The target is a bacterial (S)-ureidoglycine aminohydrolase cupin domain-containing protein.

Target sequence: MQEQNLLLANHCLAAASLALDYHDLPAAQTIAGQPRVGTALLGSLGGCNIGVWEMSPSISTDVESDEFFIVLFGDATVSFADGSPELQLSAGSVGHLRAGTATTWTVRQTLRKVYIA

Starting nanobody sequence: QVQLVESGGGSVQAGGSLRLSCAASGSTSSIRIMGWFRQAPGKEREGVAALDLKYGTEYYADSVKGRFTVSLDNAKNTVYLQMNSLKPEDTALYYCAAFARNPDRSSLELFEKYWGQGTQVTVSA

Predicted structure:
């Protein structure tokens, strides 16, 4: 068994119902509500990590790392400090965030995504 | 610049109700979020309730869900916090906060943050 892969080769799992490890974001990142973040690392491929991430209804800030993501469920908006057009996220949204980007996540319904970073 | 003035604090017995008000003045057109934070002696300031003015979404800390309601009077730029079924652990200094869109597009801070002076809420057993 490989030490770091929750999802083994030639296997699958139900990402939308996967149990995650939860923590609250620090107060410094919190604008509204209680942003509770759940994560699970699934594995790696080609130098990228693939995982599941989720956030409860809240408004929070972040400085992003490079990632692609696919939204499984939820309703959220990502706003950009540089004034770029907001991302409106729902089930099926695919997005790309560049490292160093200052964002605000407005989560209206718990948002769960698969990320590649 | 935004100025925030809170009112409505006071003392009440457990199970009672209070209504806090926070009037915003100054450059209020850029305010995106208004809400309430609280700080009890010896504890960190915590978010209580907030209203996203663009999308109309209300947010609450788990400890106050079902008991507190945030609302807005657009005409007066005033946010309210209706606090019902108050408990002694709700005793704190309550601060109004406003988050306004930062006009400096080169800044990493999306919002400028404004705080009121706070209003004391005391809930006795």
């Amino acid at each position: 068994m490989q030490e770091q892969n929750l999802l083994l080769a030639n296997h699958c799992l139900a990402a939308a119902s996967l149990a995650l490890d939860y923590h609250d974001l620090p107060a410094a990142q919190t604008i509204a509500g209680q942003p509770r973040v759940g994560t699970a690392l699934l594995g790696s491929l080609g130098g990228c990590n693939i995982g599941v991430w989720e956030m409860s209804p809240s408004i929070s800030t972040d400085v992003e790392s490079d990632e692609f993501f696919i939204v499984l469920f939820g309703d959220a908006t990502v706003s950009f400090a540089d004034g770029s057009p907001e991302l409106q996220l729902s089930a099926g949204s695919v997005g790309h965030l560049r490292a160093g980007t200052a964002t605000t996540w407005t989560v209206r319904q718990t948002l769960r995504k698969v990320y590649i970073a | 610049q935004v100025q925030l003035v809170e009112s409505g604090g006071g003392s009440v017995q457990a199970g009672g109700s209070l209504r806090l008000s926070c009037a915003a003045s100054g450059s209020t057109s850029s305010i995106r979020i208004m809400g309430w934070f609280r700080q009890a002696p010896g504890k960190e300031r915590e978010g209580v309730a907030a209203l996203d003015l663009k999308y109309g979404t209300e947010y609450y800390a788990d400890s106050v869900k079902g008991r507190f309601t945030v609302s807005l009077d657009n005409a007066k730029n005033t946010v309210y916090l209706q606090m019902n079924s108050l408990k002694p652990e709700d005793t704190a200094l309550y601060y109004c906060a406003a988050f306004a869109r930062n006009p400096d597009r080169s800044s990493l801070e999306l919002f400028e943050k404004y705080w009121g002076q706070g209003t004391q809420v005391t809930v006795s057993a």

All structures and binding effects described here are computed, and none has been measured.

The first mutant carries p.Asp52Asn in the binder's CDR2 (residues are numbered sequentially along each chain), and predicted binding is much weaker. In the starting design, Asp52 rests against target Ile59; with Asn, the nanobody has no reliable placement. The side chains are similar in size, so charge or hydrogen-bonding pattern may matter, although the Ile59 contact does not explain why. The starting design remains the incumbent, the best so far and the parent of the next mutant.

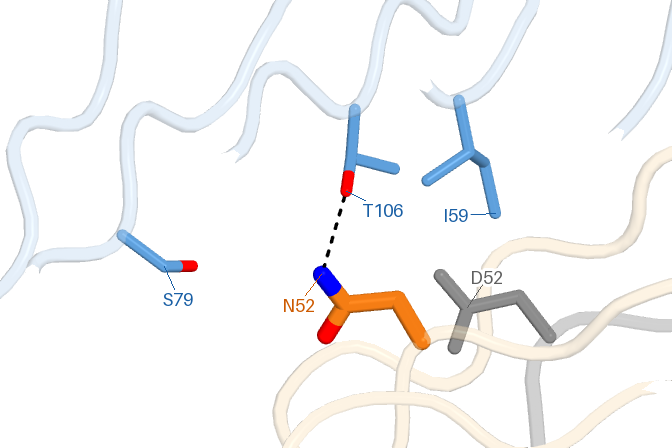
The p.Asp52Asn site near target Ile59, Ser79 and Thr106, with the old side chain gray, the new one orange and target residues blue. Each close-up shows one of several predicted models, with close polar atoms joined by dashes; the description keeps to bonds found in a majority of the models.

In CDR3, p.Leu108Phe is expected to reduce affinity sharply. Leu108 lies against target Ala102, whereas the mutant's binding geometry is uncertain. Both residues are hydrophobic, which suggests that the trouble is the ring's size or shape. Leucine stays.

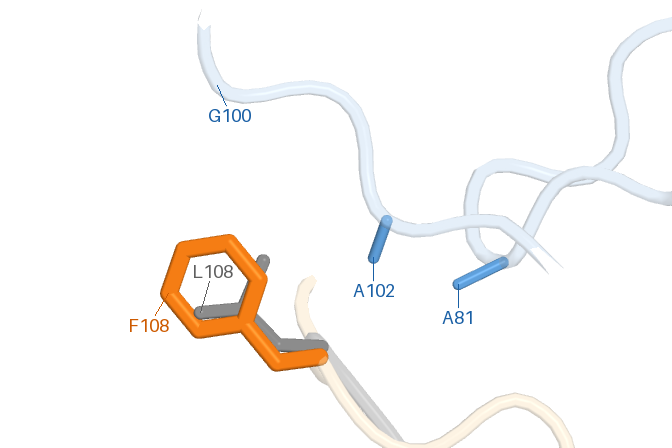
The p.Leu108Phe site with target Ala81, Gly100 and Ala102.

With p.Arg101Lys, also in CDR3, predicted binding is reduced. Arg101 only grazes target Phe80 and Gly83, and lysine makes no lasting contact. Since the positive charge is preserved, arginine's longer reach or broad guanidinium group may be what counts. The mutation is dropped.

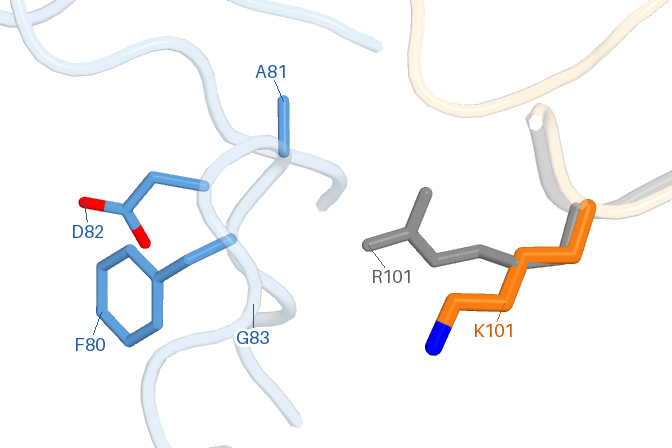
The p.Arg101Lys site beside target Phe80 through Gly83.

The CDR3 mutation p.Phe111Leu weakens predicted binding. Phe111 sits against target Ile31 and Thr104, but the leucine mutant cannot be placed with confidence. A smaller, nonaromatic side chain probably spans these residues less well, and the incumbent stands.

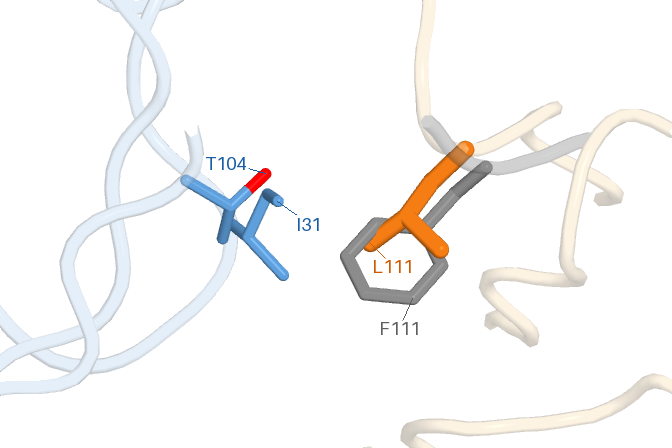
The p.Phe111Leu site with target Ile31 and Thr104.

Back in CDR2, p.Tyr59Trp makes predicted binding much weaker. Tyr59 nestles among target Ala32, Pro57, Ser58 and Ile59 and hydrogen-bonds to the backbone of Val107. Tryptophan yields no dependable complex, perhaps because its larger ring system cannot fit the same space. Tyrosine is retained.

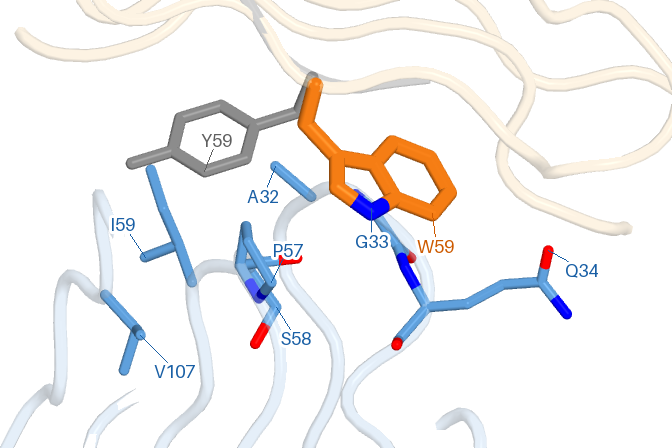
The p.Tyr59Trp mutant laid onto the earlier design's pose, with target Ala32, Pro57, Ser58, Ile59 and Val107.

At the same position, p.Tyr59Thr is expected to reduce affinity greatly. Tyrosine's contacts around target Ala32 and Pro57 give way to an ill-defined interface. Threonine has a hydroxyl but is probably too short to replace the ring, so this site appears to need a particular shape. The incumbent is unchanged.

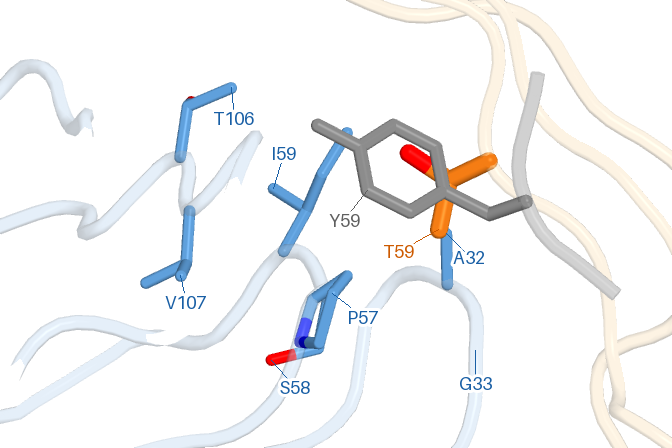
The p.Tyr59Thr site with target Ala32, Pro57, Ser58, Ile59 and Val107.

For p.Phe111Thr in CDR3, predicted binding is far weaker. Where phenylalanine covers target Ile31 and Thr104, threonine leaves the pose unresolved. The penalty exceeds leucine's, consistent with a still greater loss of nonpolar surface. This mutant is set aside.

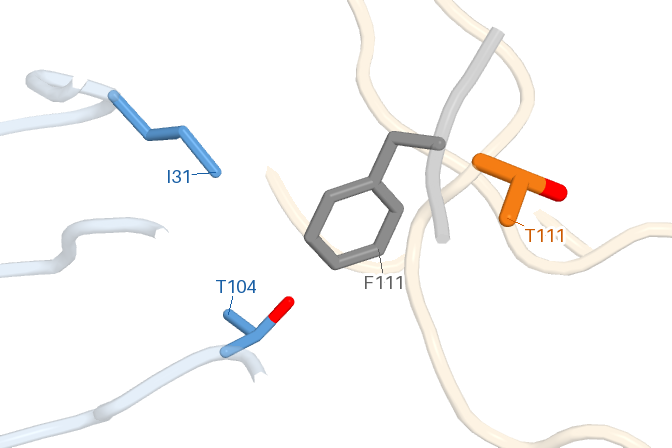
The p.Phe111Thr site with target Ile31 and Thr104.

Nearby in CDR3, p.Lys113Arg is expected to enhance affinity. Lysine merely brushes target Ala28, while arginine hydrogen-bonds to the backbone of Ala28 and Thr30. Guanidinium can donate hydrogen bonds in several directions, which plausibly suits neighboring backbone carbonyls.

The wider interface shifts too. Binder framework residues Phe37 and Arg45 gain contact with target Thr30 and Ala27, respectively, and binder Glu46 hydrogen-bonds to target Gln34. Hydrogen bonds from binder Tyr55, Tyr59 and Asp62 to target Glu86, Val107 and Gln34, respectively, disappear. This mutant becomes the incumbent.

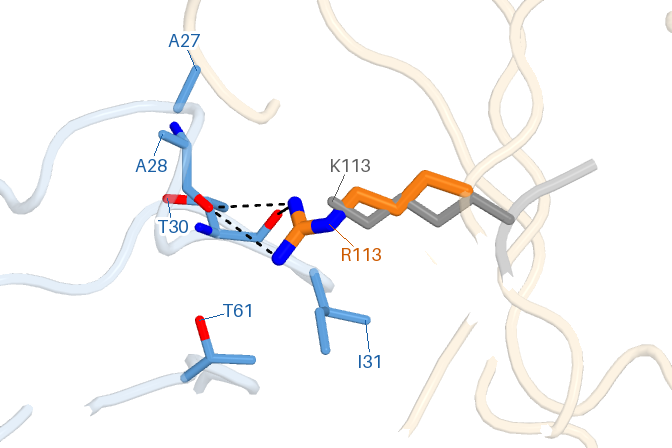
The p.Lys113Arg site with target Ala27, Ala28, Thr30 and Ile31.

In CDR1, p.Ile33Val improves predicted binding. Isoleucine touches target Ile31 and Ile59; valine, one carbon smaller, touches only Ile31. Elsewhere, binder Phe111 regains contact with target Thr104, while binder Phe37 leaves target Ile31 and Glu46 loses its bond to target Gln34. Trimming the side chain may let its neighbors settle better, though the contacts give no clear explanation. Val33 joins Arg113 in the incumbent.

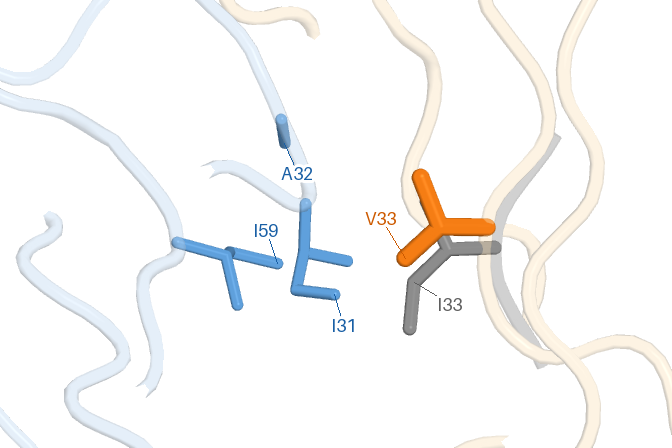
The p.Ile33Val site with target Ile31, Ala32 and Ile59.

With p.Phe111Trp in CDR3, predicted binding is stronger. Tryptophan preserves the contacts with target Ile31 and Thr104 and adds a hydrogen bond to Thr104, while the bond from binder Glu46 to target Gln34 returns. Indole offers a broad nonpolar face and an NH donor, a likely match for an isoleucine beside a threonine. A preference for a large ring would also explain the leucine and threonine results. Trp111 is carried forward.

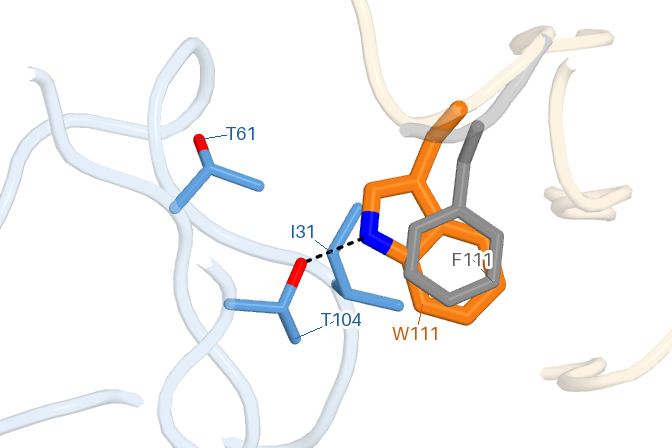
The p.Phe111Trp site with target Ile31, Thr61 and Thr104.

The CDR3 mutation p.Arg113Tyr greatly reduces predicted binding. Arginine engages the backbone of target Ala28 and Thr30, whereas tyrosine gives no trustworthy arrangement. A rigid ring bearing a lone hydroxyl presumably cannot reproduce those hydrogen bonds. Arginine stays.

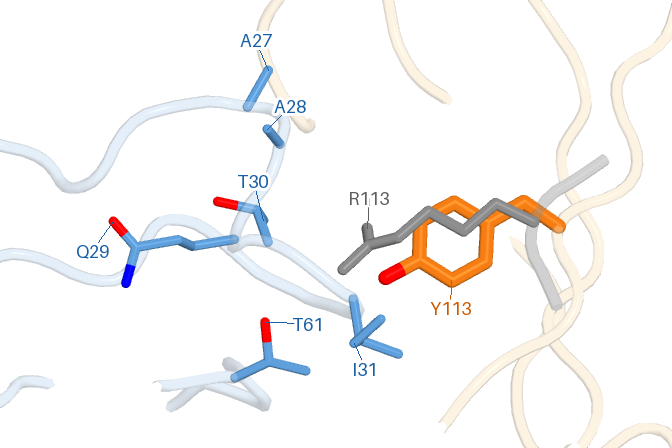
The p.Arg113Tyr site with target Ala27 through Ile31.

After p.Leu110Ile in CDR3, predicted binding is essentially unchanged. Either isomer lies against target Ala81, Thr103 and Thr104, so this patch seems indifferent to where the side chain branches. The incumbent keeps leucine.

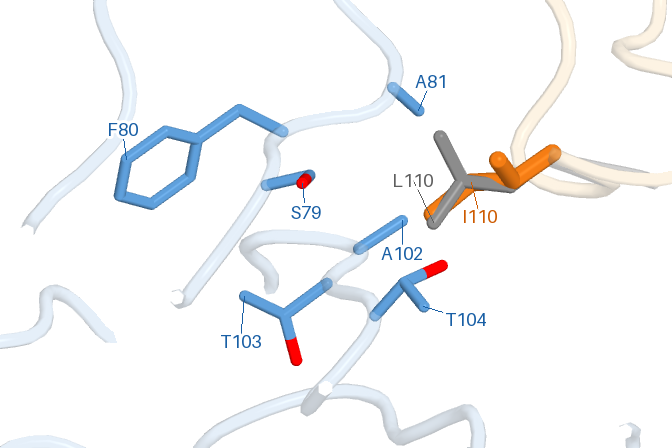
The p.Leu110Ile site with target Ala81, Thr103 and Thr104.

Near the start of CDR3, p.Phe99Tyr is expected to reduce affinity substantially. Both rings contact target Ile31, but the surroundings differ: binder Asp52 gains contact with target Ile59, while binder Phe37 loses target Ala27 and Thr30, and binder Arg45 loses Ala27. The added hydroxyl may be hard to accommodate, nudging the framework away from the target. Phenylalanine is kept.

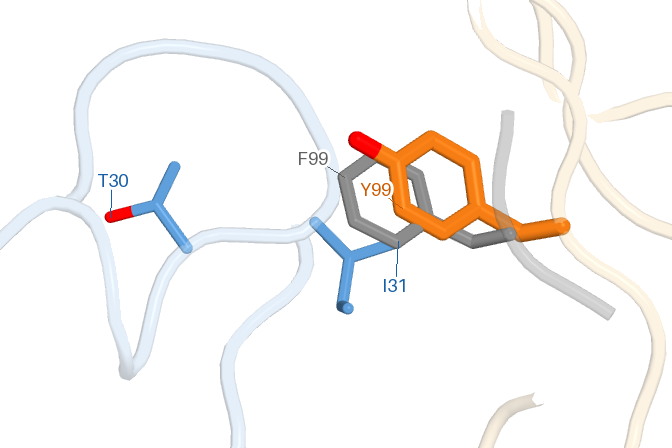
The p.Phe99Tyr site with target Thr30 and Ile31.

With p.Tyr59Val in CDR2, predicted binding is much weaker. The incumbent's tyrosine still fits against target Ala32, Pro57, Ser58 and Ile59, while valine produces no well-defined complex. Because the hydrogen bond to target Val107 is already absent, the loss points to the ring's fit as tyrosine's likely contribution. The mutation is discarded.

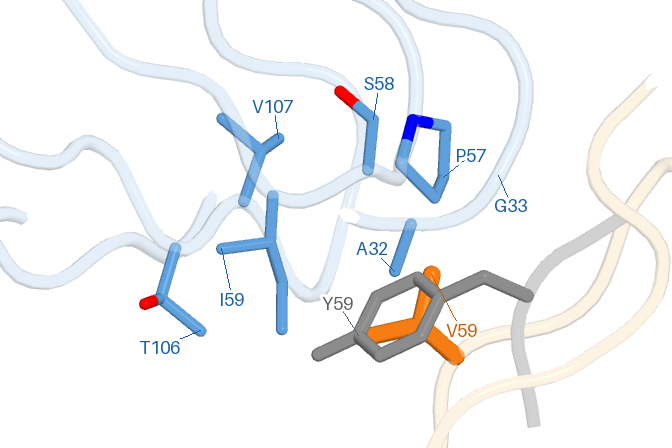
The p.Tyr59Val site with target Ala32, Pro57, Ser58 and Ile59.

In CDR3, p.Arg113Val leaves predicted binding sharply reduced. The hydrogen bonds to target Ala28 and Thr30 vanish, and valine forms no persistent contact. Binder Leu110 gains contact with target Phe80, apparently too little to compensate. As with lysine and tyrosine, the missing guanidinium is the likely cause, and the incumbent stands.

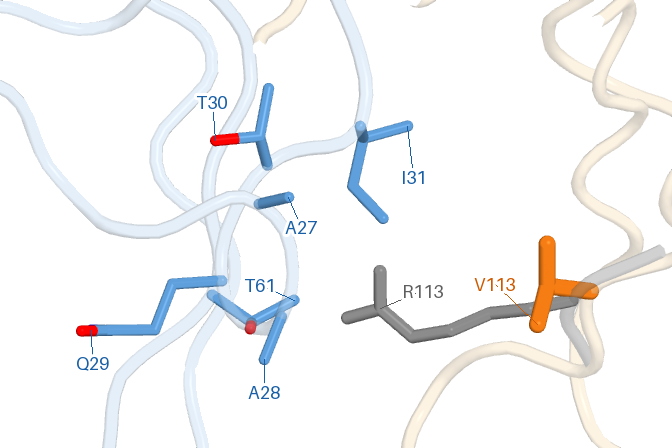
The p.Arg113Val site with target Ala27 through Ile31.

The best design overall combines p.Ile33Val, p.Phe111Trp and p.Lys113Arg. Its interface is confidently modelled, and its predicted binding is much stronger than the starting nanobody's.

Final sequence: QVQLVESGGGSVQAGGSLRLSCAASGSTSSIRVMGWFRQAPGKEREGVAALDLKYGTEYYADSVKGRFTVSLDNAKNTVYLQMNSLKPEDTALYYCAAFARNPDRSSLELWERYWGQGTQVTVSA

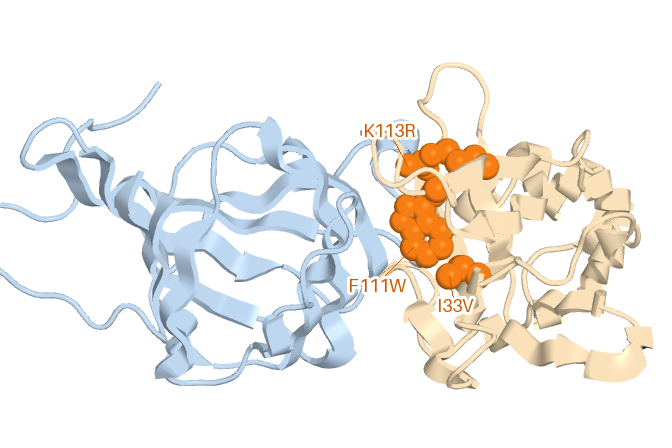
The whole final complex, with the target pale blue, the binder pale orange and side chains that differ from the start as orange spheres.

Against this target, the predictions favor a binder that surrounds target Ile31 with nonpolar side chains: a compact valine at 33, phenylalanine at 99, and tryptophan at 111, which also hydrogen-bonds to target Thr104. They favor arginine at 113 for the backbone of target Ala28 and Thr30, and tyrosine at 59 for the surface formed by target Ala32 and Pro57 through Ile59. Leucine or isoleucine serves at binder position 110, while framework Phe37, Arg45 and Glu46 extend the interface over target Ala27, Thr30 and Gln34.

The predictions disfavor smaller, nonaromatic residues at 111, tryptophan or short side chains at 59, a hydroxyl on the ring at 99, and loss of the guanidinium at 113. They also prefer binder Asp52, Arg101 and Leu108 to the similar residues tried, even though none is a prominent contact in the final interface.